Designing a nanobody against an Aliivibrio DUF559 protein

A phenylalanine on a helix near the target's C-terminus meets three tyrosines of the starting nanobody. That target is a DUF559 domain-containing protein from Aliivibrio, and the site spans helices, a strand and nearby loops. Every structure and every effect on binding here is computed, not measured.

Target sequence: MTLIYNKSKHKTLRQKLRSEVPTAERVLWNKLRRNQLNVKFRRQYGIGRYVCDFYNAEYKLVIELDGDSHFTPEAENYDAIRNEYMRNLGMSVLRFTNQDIMNNINGVIEFILIHIDQLKSE

Starting nanobody: QLQLVESGGGLVQAGGSLRLSCTASGSSYYEGWFRQGPGKEREFVAYIVVGNGYTYYADSVKGRFTISRDNAKNTLYLQMNSLKSEDTAVYYCAAYDFFEISRLVWGKGTRVTVSS

Folding the sequences together gives this model.
């Protein structure tokens, strides 16, 4: 009992610390959720063999977040193949870095709104 | 690799005008300007869609700023009129390319200071 209680206590502390430092995904989701941009997004949405960070079905809009270690030639080639797959399905793909989200969230939101506006006029 | 180089920043009196330039080394789909004032988060200023020429402006600059592009020179402009002290910031050029790797690319910035 004491060991289980102590493990739960340590897990709660780590969960608390983790929850007080938001990820780029959480920061962006807080702006997208509840139809705040007049479009509905889903998180962790499956499209074929891939799972997308965010997806809007109305405009077939995929939003992807890149981690800080994402900028190797291998990762860039994988992204190119992934983007081509999505485009062949009629998807539009927007990609942002963690720095874009954490340092310029309002600019990212404006960019997403502009892109949605362009998709509406097609 | 797409690279962006801003120029045209400087010191200008309130009510004055200034034109910023941003030369791109490659292709892009969206091009725009952001700014970051002292102690503030980076904020959107203006965007242009390269292919169709549609423009978008932040409310705070509508009617005073004009974004435009010279396609032959691969150069983006921001004409800033009726400048206010609130416009003092580092201005960043930004571009988005859809072809190889979809990514927002940033310039190093150019400083604009509006004095009263």
């Amino acid at each position: 009992m004491t060991l289980i209680y102590n493990k739960s206590k340590h897990k709660t502390l780590r969960q608390k610390l983790r929850s007080e430092v938001p990820t780029a995904e959480r920061v962006l989701w807080n702006k997208l959720r509840r139809n705040q941009l007049n479009v509905k997004f889903r998180r962790q949405y499956g499209i074929g063999r891939y799972v997308c960070d965010f997806y809007n079905a109305e405009y077939k809009l995929v939003i992807e977040l890149d981690g800080d270690s994402h900028f190797t030639p291998e990762a860039e080639n994988y992204d190119a193949i992934r983007n081509e797959y999505m485009r062949n399905l009629g998807m539009s793909v927007l990609r942002f870095t963690n720095q874009d989200i954490m340092n310029n969230i309002n600019g990212v939101i404006e960019f997403i709104l502009i892109h949605i506006d362009q998709l509406k006029s097609e | 690799q797409l690279q962006l180089v801003e120029s045209g920043g400087g010191l200008v009196q309130a009510g004055g005008s200034l034109r910023l330039s941003c030369t791109a080394s490659g292709s892009s789909y969206y091009e725009g300007w952001f700014r970051q004032g002292p102690g503030k988060e980076r904020e959107f200023v203006a965007y242009i869609v390269v292919g169709n020429g549609y423009t978008y402006y932040a409310d705070s600059v509508k009617g005073r700023f004009t974004i435009s592009r010279d396609n032959a020179k691969n150069t983006l402009y921001l004409q800033m009129n009726s400048l206010k002290s609130e416009d003092t910031a580092v201005y960043y050029c930004a571009a988005y390319d859809f072809f190889e790797i979809s990514r927002l690319v940033w310039g190093k910035g150019t400083r604009v200071t509006v004095s009263s």

Numbering runs sequentially along each chain, not by an antibody scheme, and the phenylalanine is target F111. Each mutant is made from and compared with the template, the best design so far.

The first mutant combines F99I and L104F. Binder F99 has no steady partner, and L104 only grazes target R95 and D100. When you put both into the binder, predicted affinity rises sharply, and this becomes the template. I99 brushes target R87, while F104 packs against target F96 and F111. Elsewhere, binder R103 gains a salt bridge to target D66, and binder W106 leaves target N104. The new aromatic cluster is a plausible cause, but the two changes are not tested apart.

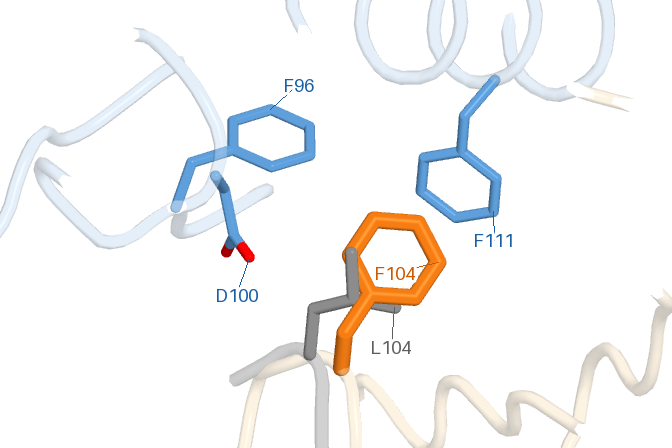
L104F with target F96, D100 and F111, the old side chain in gray, the new in orange and target residues in blue. Here and below, any dashes link polar atoms that lie close in one sampled model; only those that persist from model to model count as bonds in the text.

Next is F98L. Binder F98 rests on target H115, and its backbone hydrogen-bonds to target R87. Predicted binding is about the same, so the template stays. Leucine loses the bond but keeps H115, suggesting that this contact needs no ring.

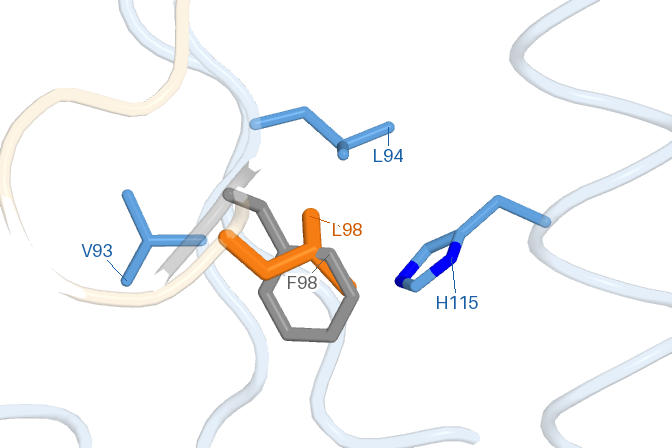
F98L with target V93, L94 and H115.

S102P replaces a serine that hydrogen-bonds to target R87 and touches target R95. The computed effect is an increase in binding, and the change is carried forward. Proline keeps R95 without the hydrogen bond, and binder R103 loses target D66 and F71. These contacts do not explain the gain.

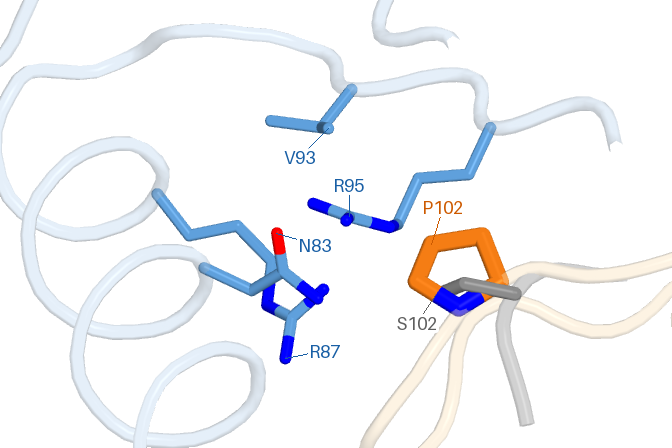
S102P with target N83, R87, V93 and R95.

Y47I alters a tyrosine lying against target F111 and I114. Built into the template, it tightens modelled binding and is kept. Isoleucine touches the same pair, while binder Y30 loses target I114 and binder R103 loses its salt bridge to target E76. A compact, wholly nonpolar side chain may fit this greasy patch better.

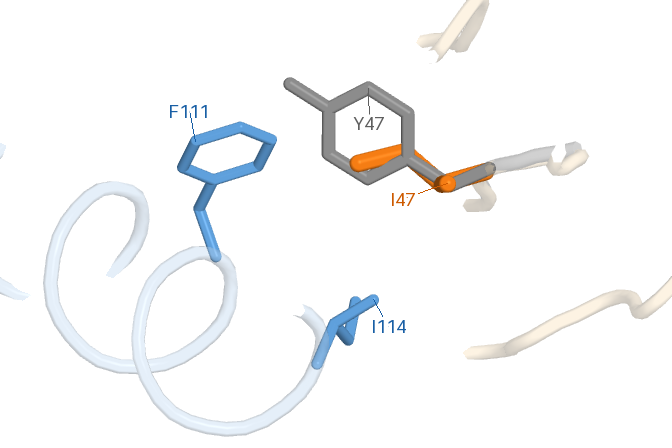
Y47I with target F111 and I114.

Y30L replaces a tyrosine that contacts target F111, H115 and Q118 and hydrogen-bonds to H115. The mutant is predicted to bind worse than the template and is set aside. Leucine reaches only F111. Binder Y29 takes over H115, but binder I47 loses F111 and binder R42 loses a backbone bond to target N103. Tyrosine's length and hydroxyl probably both help here.

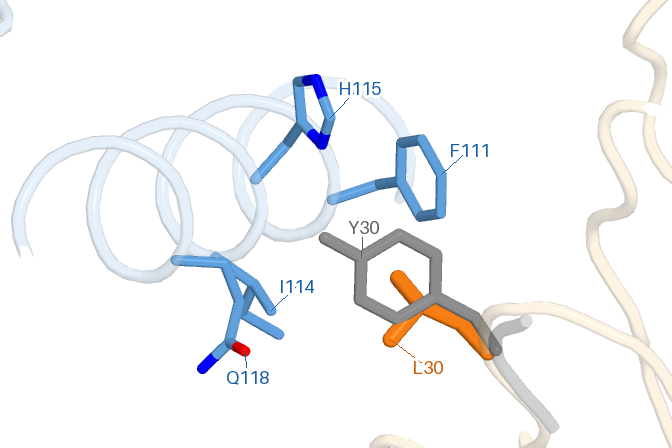
Y30L with target F111, I114, H115 and Q118.

I101L reshapes a side chain lying against target E76 and D79. When you make this change, expected affinity holds, and the template stays. Leucine adds target A80, binder P102 meets target N83, and binder R103 regains its bridge to E76. More contact along this polar helix seems to bring little.

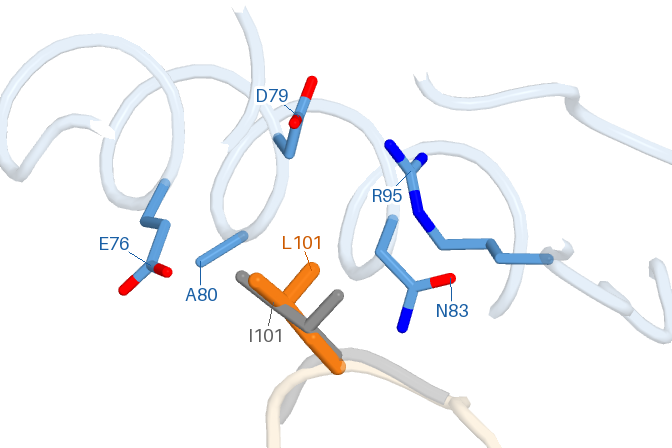
I101L with target E76, D79, A80, N83 and R95.

V49N and F98L now come together. Binder V49 touches target Q118, and in this template F98 touches target L94 and H115. Modelled binding is essentially unchanged, and neither is kept. N49 adds a hydrogen bond to Q118, L98 trades L94 for a backbone bond to target R87, and binder Y29 bonds to target E122. Such bonds may only repay the cost of displacing water.

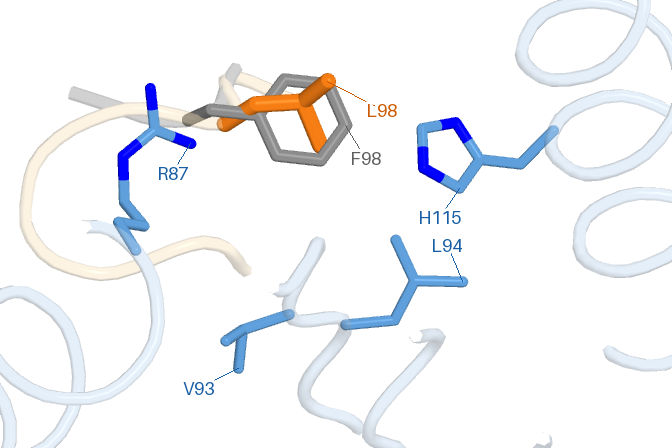
F98L with target R87, V93, L94 and H115.

Y29A removes a ring that just skims target Q118 and E122. The prediction shows no real change in binding, and the template stands. Alanine has no steady contact, while binder Y30 picks up target I114 and binder Y96 picks up target F96. The ring at 29 appears dispensable.

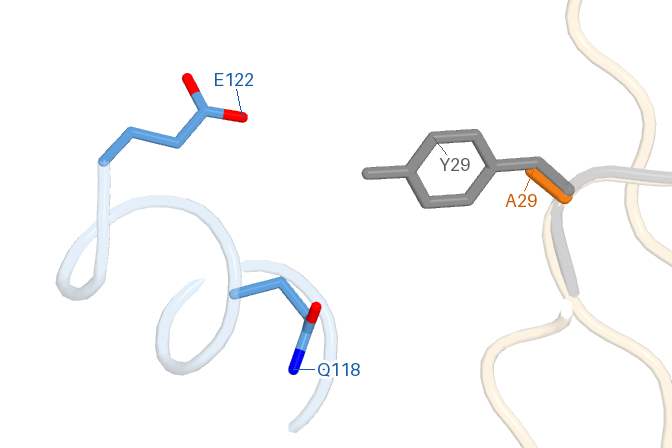
Y29A with target Q118 and E122.

Another mutant pairs Y29V, at that same position, with Y96R. Binder Y96 sits against target L94 and F111 and hydrogen-bonds to the backbone of target R95. Together the changes loosen predicted binding and are dropped. V29 has no steady partner, and R96 keeps the bond and F111 but loses L94. New contacts from binder P102 and R103 to target R95 do not compensate. Since position 29 tolerates alanine, suspicion falls on placing a charge among nonpolar residues at 96, though that change is not isolated.

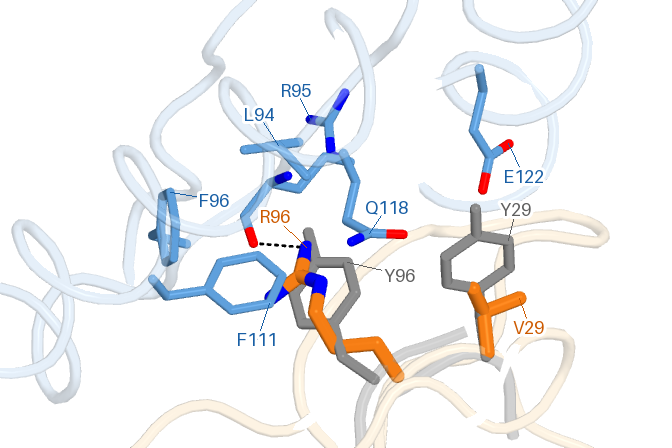
Y96R and Y29V with target L94, R95, F96, F111, Q118 and E122.

P102N replaces the proline resting on target R95. This mutant is expected to bind about as well as the template, so proline stays. Asparagine instead hydrogen-bonds to the backbone of target V93, perhaps an equally good way to meet this strand.

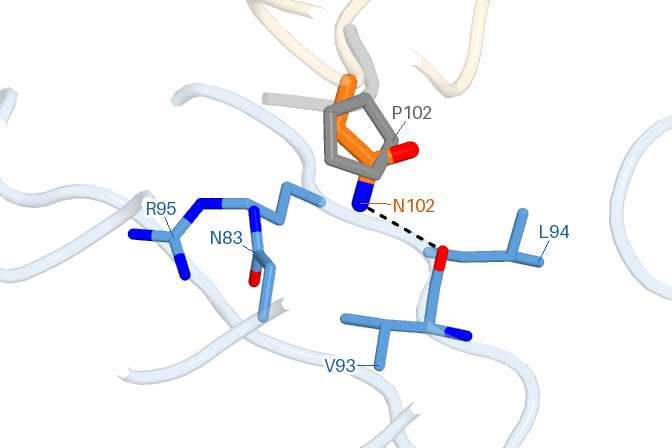
P102N with target N83, V93, L94 and R95.

I101G removes the side chain touching target E76 and D79. When you put glycine here, computed affinity holds, and the template is unchanged. Glycine makes no lasting contact. With leucine also neutral, packing at this position probably contributes little.

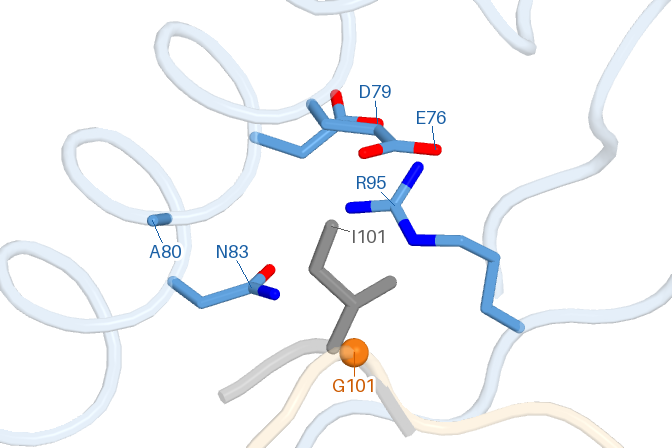
I101G with target E76, D79, A80, N83 and R95.

F104D puts aspartate in place of the ring that meets target F96 and F111. Predicted binding is far weaker, and phenylalanine stays. Both contacts vanish, and the carboxylate sits near target D100. Lost nonpolar packing and repulsion between like charges probably add together.

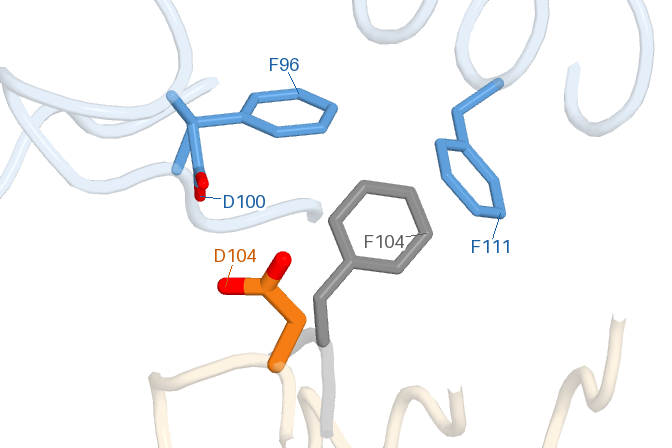
F104D with target F96, D100 and F111.

Y30H puts a different ring where tyrosine spans target F111, H115 and Q118. The computed effect is a decrease in binding, so tyrosine remains. Like leucine, histidine keeps only F111. Being aromatic and polar is apparently not enough without tyrosine's reach.

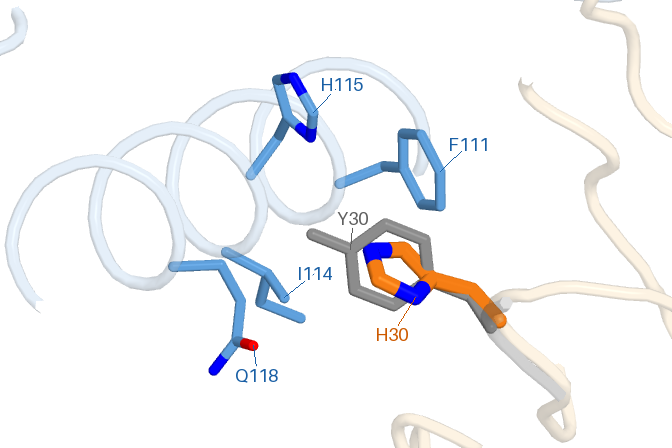
Y30H with target F111, I114, H115 and Q118.

N52S shortens a side chain that hydrogen-bonds to target Q118. The change preserves modelled binding but is not adopted. Serine has no steady contact, so the original bond is probably worth little.

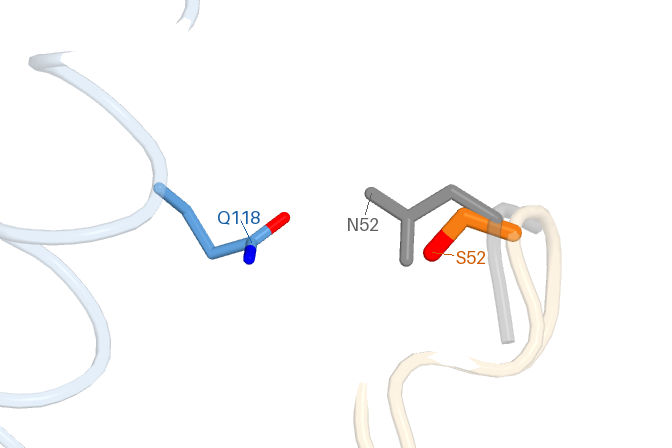
N52S with target Q118.

Y96M revisits the tyrosine that touches target L94 and F111 and bonds to the target's R95 backbone. Binding is predicted to roughly equal that of the template, which stays. Methionine loses the bond but keeps both nonpolar contacts. Binder P102 gains target V93 and a backbone bond to R95, which binder R103 now also touches. Nonpolar packing seems to matter more here than the hydroxyl, though the new contacts may compensate.

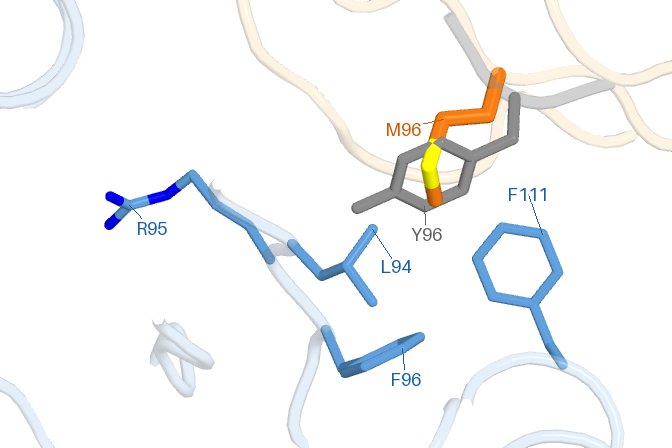
Y96M with target L94, R95, F96 and F111.

Y56K replaces a tyrosine that lies on target I114 and D117 and hydrogen-bonds to target D117 and Q118. When you put lysine here, expected affinity holds, and the template stays. Lysine keeps I114 and forms a salt bridge with target E110, while binder Y54 meets Q118. One set of polar contacts apparently substitutes for another.

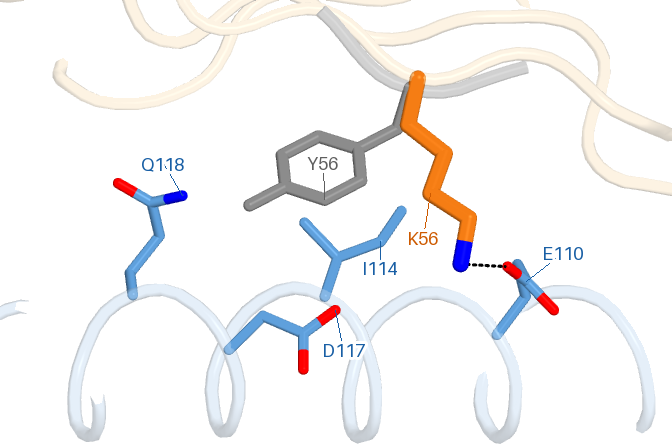
Y56K with target E110, I114, D117 and Q118.

The best design overall carries Y47I, F99I, S102P and L104F. It is predicted to bind far better than the start, and its interface is modelled with confidence.

Final nanobody: QLQLVESGGGLVQAGGSLRLSCTASGSSYYEGWFRQGPGKEREFVAIIVVGNGYTYYADSVKGRFTISRDNAKNTLYLQMNSLKSEDTAVYYCAAYDFIEIPRFVWGKGTRVTVSS

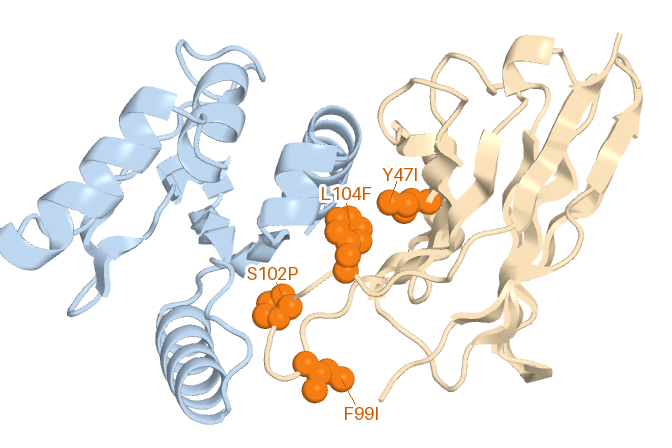
The final complex, with the target in pale blue, the binder in pale orange and side chains that differ from the start as orange spheres.

The predictions favor a binder that surrounds target F111 with nonpolar surface. That means phenylalanine at binder 104 against target F96 and F111, isoleucine at 47 against target F111 and I114, and tyrosine or methionine at 96 reaching target L94. They also favor tyrosine at binder 30, long enough to bond to target H115. At 102, proline is preferred to serine, and asparagine does about as well. Binder positions 29, 49, 52, 56, 98 and 101 each tolerate a substitution without predicted gain. Avoid an acid at 104 beside target D100, a shorter side chain at 30 and, less certainly, a positive charge at 96.